The starting design is a 77-residue minibinder modelled against formamidopyrimidine-DNA glycosylase, a DNA repair enzyme from Acidobacteriota. All structures and binding effects described here are computed, not measured.

Target sequence: MPELPEVETLARGLQRTIAGRRIVSVTLGKTDFIDNPSALEEFLPGLSIERVERFGKFMLLRLGGEASGNGTAHSVSAASLLVHLGMTGHMAPQPAAEPFSKHTHARFLLDDGCELRYTDPRRFGRMAYLAGEKLLAELGRFGVDPLEVSELEFGALLKSHKSRIKALLLDQSALRGVGNIYADESLWRAKIHPKRIAATISQGVSRKLRKALQDILREAIALRGSSISDFLDAQGQPGEYQRRHRAYGREAKPCYRCKTPIRRVIVAGRSSYFCPKCQPAPKSVKHKLKRRKPVTSRRKPASQ

Starting binder: MSEVRLIIKAENVPPELIKRLAKKGLAEVYKNEDGEEVVEFFDLEAEIEYDEDSDYAVVRIEDTELIVPYSDLELIE

The two are predicted to dock like this:
Amino acid sequence: MPELPEVETLARGLQRTIAGRRIVSVTLGKTDFIDNPSALEEFLPGLSIERVERFGKFMLLRLGGEASGNGTAHSVSAASLLVHLGMTGHMAPQPAAEPFSKHTHARFLLDDGCELRYTDPRRFGRMAYLAGEKLLAELGRFGVDPLEVSELEFGALLKSHKSRIKALLLDQSALRGVGNIYADESLWRAKIHPKRIAATISQGVSRKLRKALQDILREAIALRGSSISDFLDAQGQPGEYQRRHRAYGREAKPCYRCKTPIRRVIVAGRSSYFCPKCQPAPKSVKHKLKRRKPVTSRRKPASQ
Amino acid sequence: MSEVRLIIKAENVPPELIKRLAKKGLAEVYKNEDGEEVVEFFDLEAEIEYDEDSDYAVVRIEDTELIVPYSDLELIE
Repeated sequence: MPELPEVETLARGLQRTIAGRRIVSVTLGKTDFIDNPSALEEFLPGLSIERVERFGKFMLLRLGGEASGNGTAHSVSAASLLVHLGMTGHMAPQPAAEPFSKHTHARFLLDDGCELRYTDPRRFGRMAYLAGEKLLAELGRFGVDPLEVSELEFGALLKSHKSRIKALLLDQSALRGVGNIYADESLWRAKIHPKRIAATISQGVSRKLRKALQDILREAIALRGSSISDFLDAQGQPGEYQRRHRAYGREAKPCYRCKTPIRRVIVAGRSSYFCPKCQPAPKSVKHKLKRRKPVTSRRKPASQ
Repeated sequence: MSEVRLIIKAENVPPELIKRLAKKGLAEVYKNEDGEEVVEFFDLEAEIEYDEDSDYAVVRIEDTELIVPYSDLELIE
């Protein structure tokens, strides 16, 4: 499941290999994951891929040049191909003459004889041509980038949300690009229980969480992300950060700090892995709720 | 388990919970000495989650979870 580090790794690799290339033609396979597939076939040929960027868990192929669409002039100076890898999506250039998998569902022939290929066996990804105000509206649905968020912004984000902290970290409208792996790793490093209410986190603890999150994301990018199943970078190399996981996927295994077995709970419909000793739940107390003592003596309650 | 009175400013309590529990005689809405609308709960078990580093408590009553500022919550022994 590609998160910010995996998508950033892929985007950097594609930036080095396909930036500046012109799209010659588009061939599509199954299109149930593509928003308006005819727009890809109609508008992309003739456009150049100016930049490959990451936005949250999405890649953006920033497009330039004149659209070769059917008879309709359209400004493409602010157009992008939006790509979400889902669970099993992969995007890489290959020589056009090389055979392609039956799971390759988008093929973009480039002007250098290579073909940019999107392969997705499960088709849980998403692909869309977006331009102008539609692109701005789509990107505006997402929260702040965790790599760029300030201490003040991050603190304000937590203070304004009464949700569980893990749920907030997973909320792409609040914080874009963090998923199950890096939420759990960050909470473990910051010693915060995943069910802790975000608004209850102090400024000091908020600063520690932001730092842990940013450090972990940067470490993961430096190691080409995590390859739990099929993730590969633009050169077909697996990520290595899975070897550094301290919490994610480690149920019943000893915590690296205190040896207490890692526990698993469900938060926001997702498995959350944590150390119960290092990341203690907030204290809770059960009370029996009694009634007021009736005024049964010689005096009546104040009335009137 | 300690026995206490639990009083919460009404703005922190879902109206549906107030209506349901009041109908069963398990909650009452009234104005306190400062003229503020409050809910008092009776004959229930509540679980209150405390956090020393926070301005909020988490109050669990039946299957409902309330997030209540400490300033809006009163426990009386």

The binder holds a basic stretch near the target's C-terminus between its own first and third strands. Binder strand 3 pairs backbone to backbone with target K283, V285, H287 and L289, while V4 on strand 1 pairs with target K288 and K290. At one end, binder E28, E40 and D43 form salt bridges with target R291 or R292. At the other, a binder loop and strands 4 and 5 meet the target's body around K162, R164 and R196 to T200. Each step alters the parent, meaning the best design so far.

## Step 1: L44→W/A46→S

Under L44→W/A46→S, the interface is predicted to become weaker. Both positions lie on strand 3, where L44 pairs with target L289, and A46 pairs with H287 while resting against L289. The variant cannot be placed reliably, so the cause could be tryptophan's bulk, serine's polarity or both. The changes are dropped.

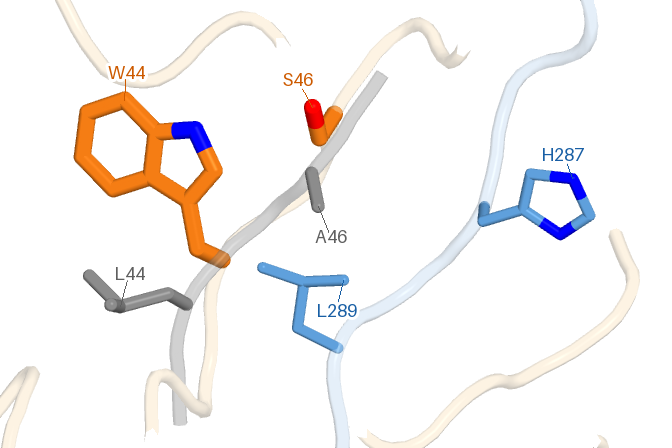
L44→W/A46→S beside target H287 and L289, with old side chains gray, new ones orange and target residues blue. In every panel, a dashed line is a polar contact in that particular model; the discussion ignores those that don't recur across predictions.

## Step 2: Y50→E

Introduced into the binder, Y50→E leaves predicted affinity about the same and is not kept. Glutamate preserves this strand 3 position's backbone bond to target K283 but gives up tyrosine's packing against V285 and hydrogen bond to H287. Either the ring contributes little, or a negative charge near this basic stretch offsets its loss.

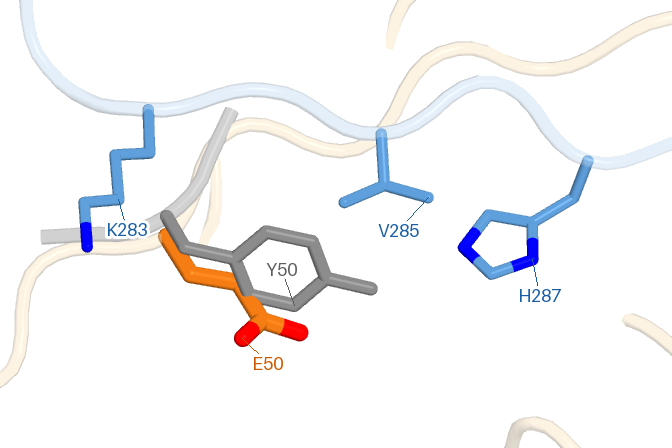
Y50→E with target K283, V285 and H287.

## Step 3: L44→R/E77→D

Computed binding by the L44→R/E77→D variant resembles that of the parent, which stays. L44 holds target L289 through its backbone, and the binder's terminal E77 only grazes target K290. The new contacts are uncertain, but a backbone pairing could plausibly survive the exchange of leucine for arginine.

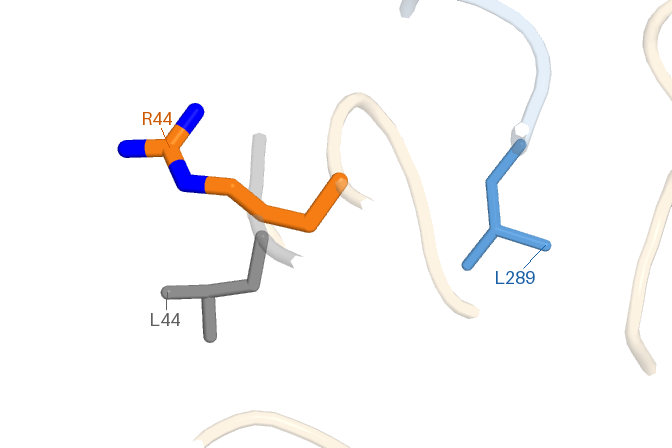
L44→R beside target L289.

## Step 4: E28→L

Carrying E28→L, the design is expected to bind much as the parent does, and the change is set aside. Leucine cannot form the salt bridge that E28, on strand 2, makes with target R292. No dependable model of the variant emerges, but the result suggests that this bridge is dispensable.

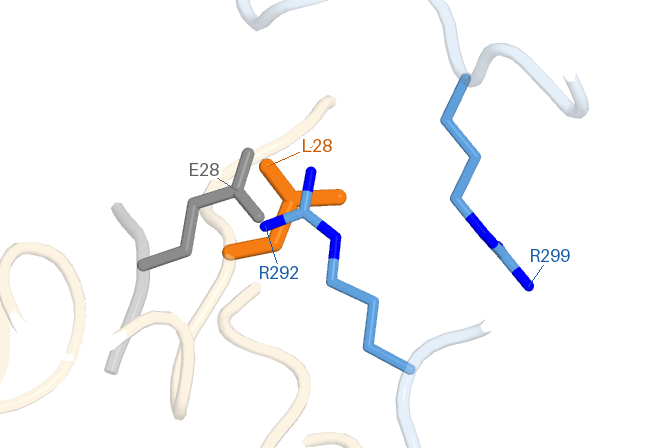
E28→L with target R292 and R299.

## Step 5: Y30→H

For Y30→H, the predicted verdict on binding is neutral, and the parent stands. Y30, also on strand 2, only brushes target R292. Histidine's placement is unresolved, though a smaller ring probably has little to lose at so marginal a contact.

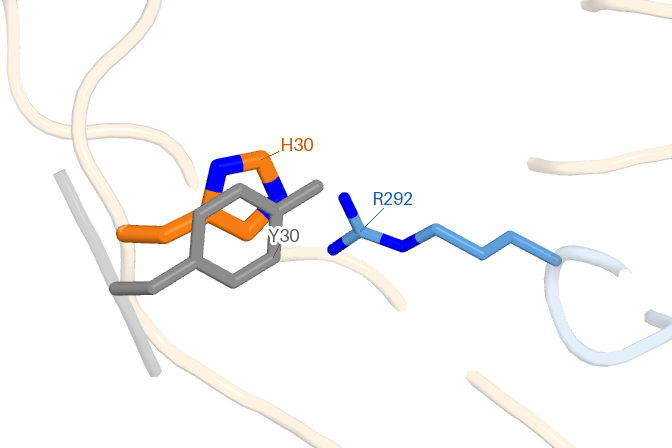
Y30→H near target R292.

## Step 6: E28→Q

Against the target, the E28→Q form is predicted to perform on a par with the parent and is not adopted. Glutamine keeps glutamate's shape without the charge that attracts target R292. Its contacts are uncertain, but both polar and nonpolar replacements now suggest that this charge adds little.

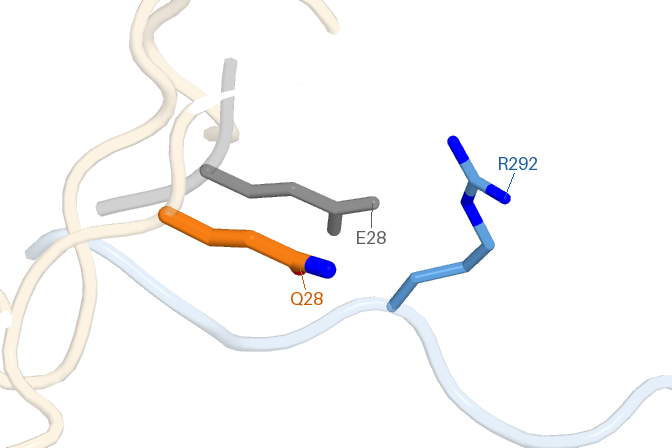
E28→Q near target R292.

## Step 7: R5→H

Under R5→H, the modelled interface becomes neither stronger nor weaker, so arginine remains. On strand 1, R5 lies against target K290 and R292, close to the like charge of R292. A mostly neutral histidine might ease repulsion while sacrificing packing, although there is no reliable structure to confirm that trade.

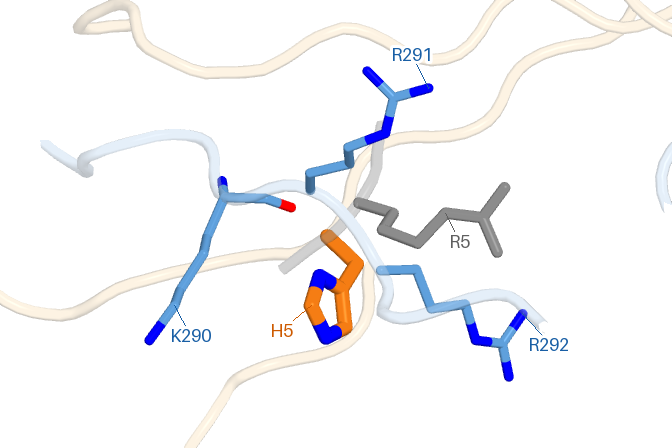
R5→H with target K290, R291 and R292.

## Step 8: F42→I/I67→R

Introduced together, F42→I/I67→R compromise predicted affinity and are discarded. F42 on strand 3 rests against target R291, and I67 on strand 5 against K162 and I197. Isoleucine removes a flat ring suited to lying along arginine, while the new arginine brings positive charge toward a lysine. Either could hurt, but neither is tested alone, and the variant's arrangement is unclear.

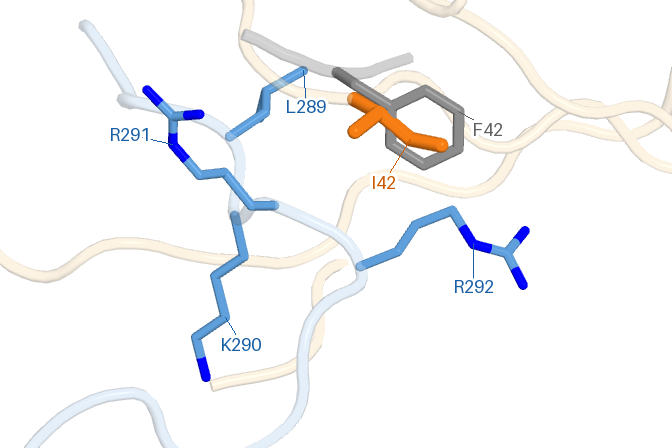
F42→I beside target L289 through R292.

## Step 9: D51→M

Predicted binding by the D51→M variant surpasses that of the parent, and it becomes the new parent. In the loop after strand 3, D51 forms a salt bridge with target R196. Methionine instead packs against both R196 and P282, suggesting that a flexible nonpolar chain suits the surface formed by the arginine's stem and the proline ring. Distant contacts shift too: binder E28 gains a bridge to target R291, while G25 loses its hydrogen bond there.

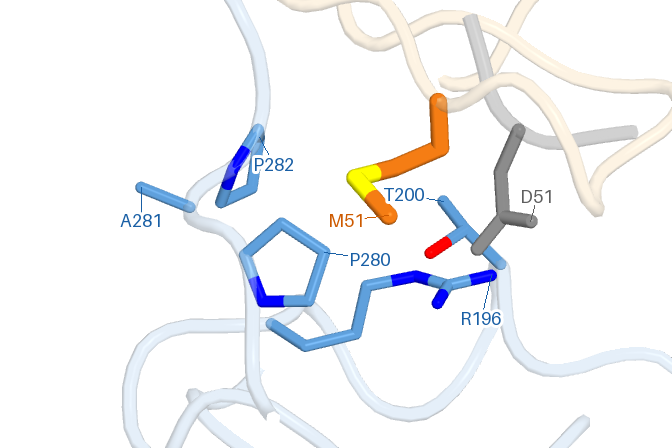
D51→M among target R196, T200, P280, A281 and P282.

## Step 10: D53→Y

Carrying D53→Y, the design is expected to be a far weaker binder than the parent, and aspartate is retained. With methionine at position 51, D53 in the same loop supplies a salt bridge to target R196. Tyrosine removes that charge and adds bulk. The variant has no trustworthy placement, but leaving R196 without its acidic partner is a likely cause.

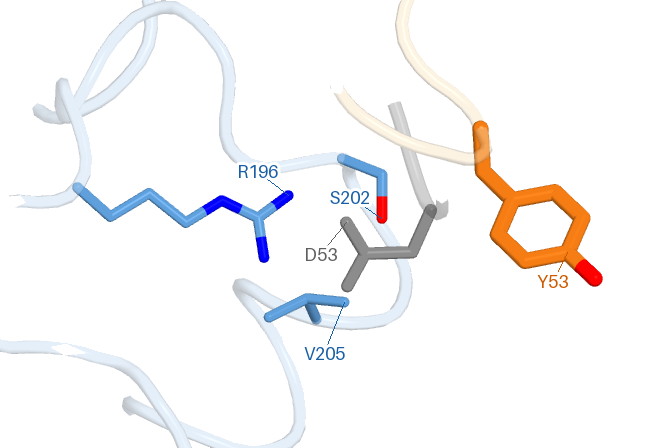
D53→Y with target R196, S202 and V205.

## Step 11: A27→V

For A27→V, the computed verdict is neutral, and the change is left behind. A27 on strand 2 has no lasting contact with the target, whereas V27 makes a backbone hydrogen bond to R292. Elsewhere, binder D43 gains a backbone bond to target K290 and binder S2 releases H287 and K288, so gains and losses may cancel.

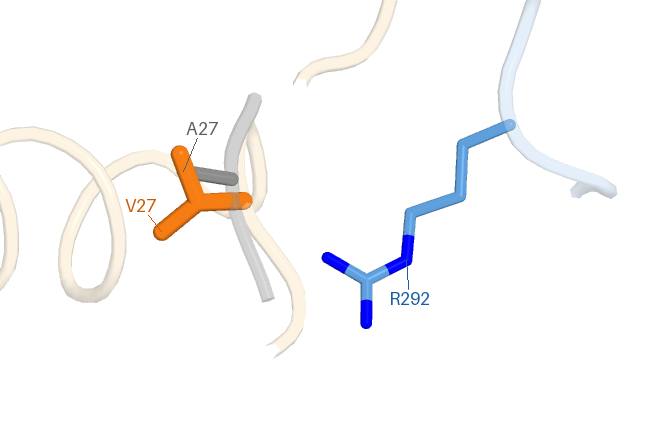
A27→V near target R292.

## Step 12: E49→N

The E49→N form is modelled as performing about as well as the parent and is not carried forward. On strand 3, both side chains lie against target P282 and S284. Asparagine trades glutamate's salt bridge with target R164 for a hydrogen bond to S284, apparently an even exchange.

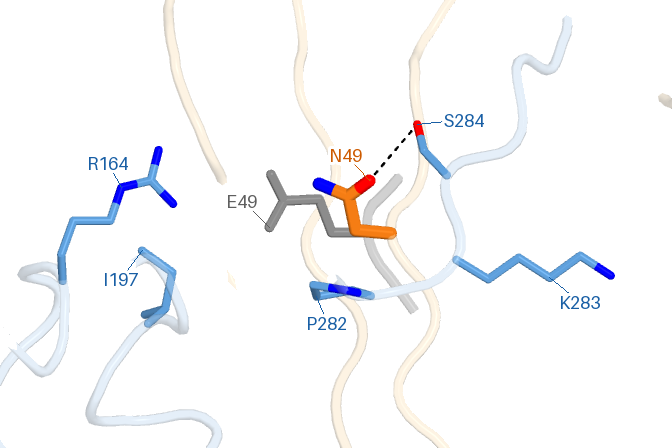
E49→N among target R164, I197, P282, K283 and S284.

## Step 13: V4→K

Under V4→K, the interface is predicted to become stronger, and the change joins D51→M in the parent. Lysine keeps strand 1's backbone bonds to target K288 and K290 but loses valine's contact with H287. These local contacts do not explain the gain, particularly beside so basic a segment. A wider adjustment may contribute: binder R5 now meets target K290, and E28 and F42 engage R292, while M1 and S2 lose contacts.

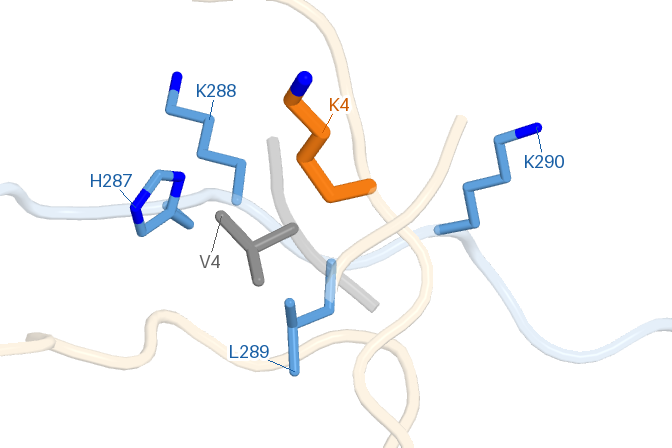
V4→K alongside target H287 through K290.

## Step 14: A46→Y

Introduced into this parent, A46→Y lowers predicted affinity and is rejected. Tyrosine retains alanine's backbone bond to target H287 and its contact with L289, and adds packing against H287. However, binder K4 loses its backbone bonds to target K288 and K290. A large ring on strand 3 seems to gain local contact at the expense of strand 1's pairing.

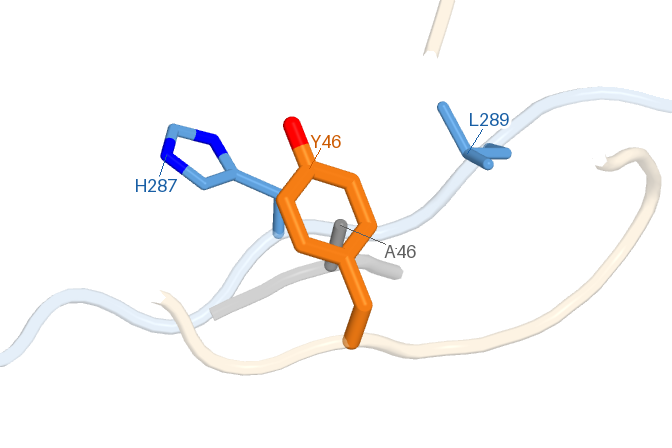
A46→Y beside target H287 and L289.

## Step 15: Y50→V/E65→Q

Predicted binding by the Y50→V/E65→Q variant far surpasses that of the parent, and both changes are kept. Valine maintains the backbone bond to target K283 without tyrosine's contacts to V285 and H287, and its branched side chain generally favors strands. On strand 5, E65 only skims target I197, whereas Q65 hydrogen-bonds to the backbone of K162, as an amide is well equipped to do. Binder D43 also regains its pairing with target L289 and its bridge to R291. Neither change is tested alone, so the credit cannot be divided.

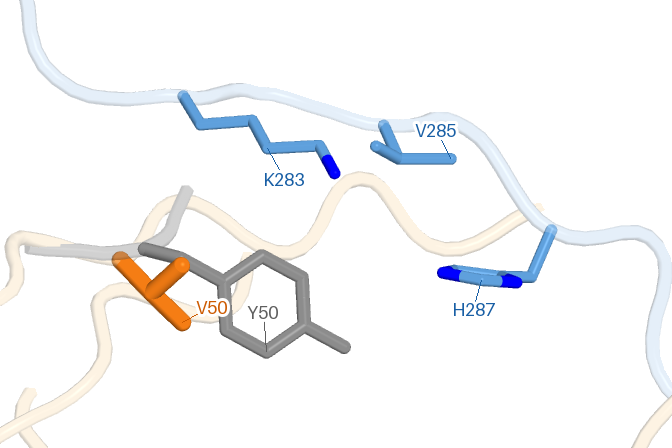
Y50→V with target K283, V285 and H287.

## What the target wants

The best design carries V4→K/Y50→V/D51→M/E65→Q. It is predicted to bind far better than the start, with a confidently modelled interface.

Final binder: MSEKRLIIKAENVPPELIKRLAKKGLAEVYKNEDGEEVVEFFDLEAEIEVMEDSDYAVVRIEDTQLIVPYSDLELIE

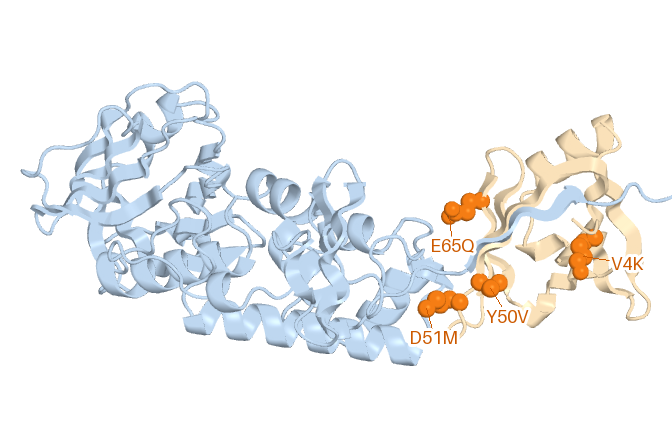
The final complex, with the target pale blue, the binder pale orange and side chains that differ from the start as orange spheres.

The predictions favor a binder that pairs with target K283 to K290 from both sides, through the backbones of positions 4, 43, 44, 46, 48 and 50. Along these strands they favor lysine at 4 and a small alanine at 46. Around target R196, they prefer nonpolar methionine at binder position 51 together with acidic D53. They also favor valine at 50 combined with a neutral amide at 65, which reaches target K162.

Binder positions 5, 27, 28, 30 and 49 appear tolerant of the replacements tried. The predictions argue against tyrosine in place of D53 above all, and against a bulky ring at 46. They also disfavor L44→W/A46→S and F42→I/I67→R as pairs, so keeping the original nonpolar residues there is the cautious choice.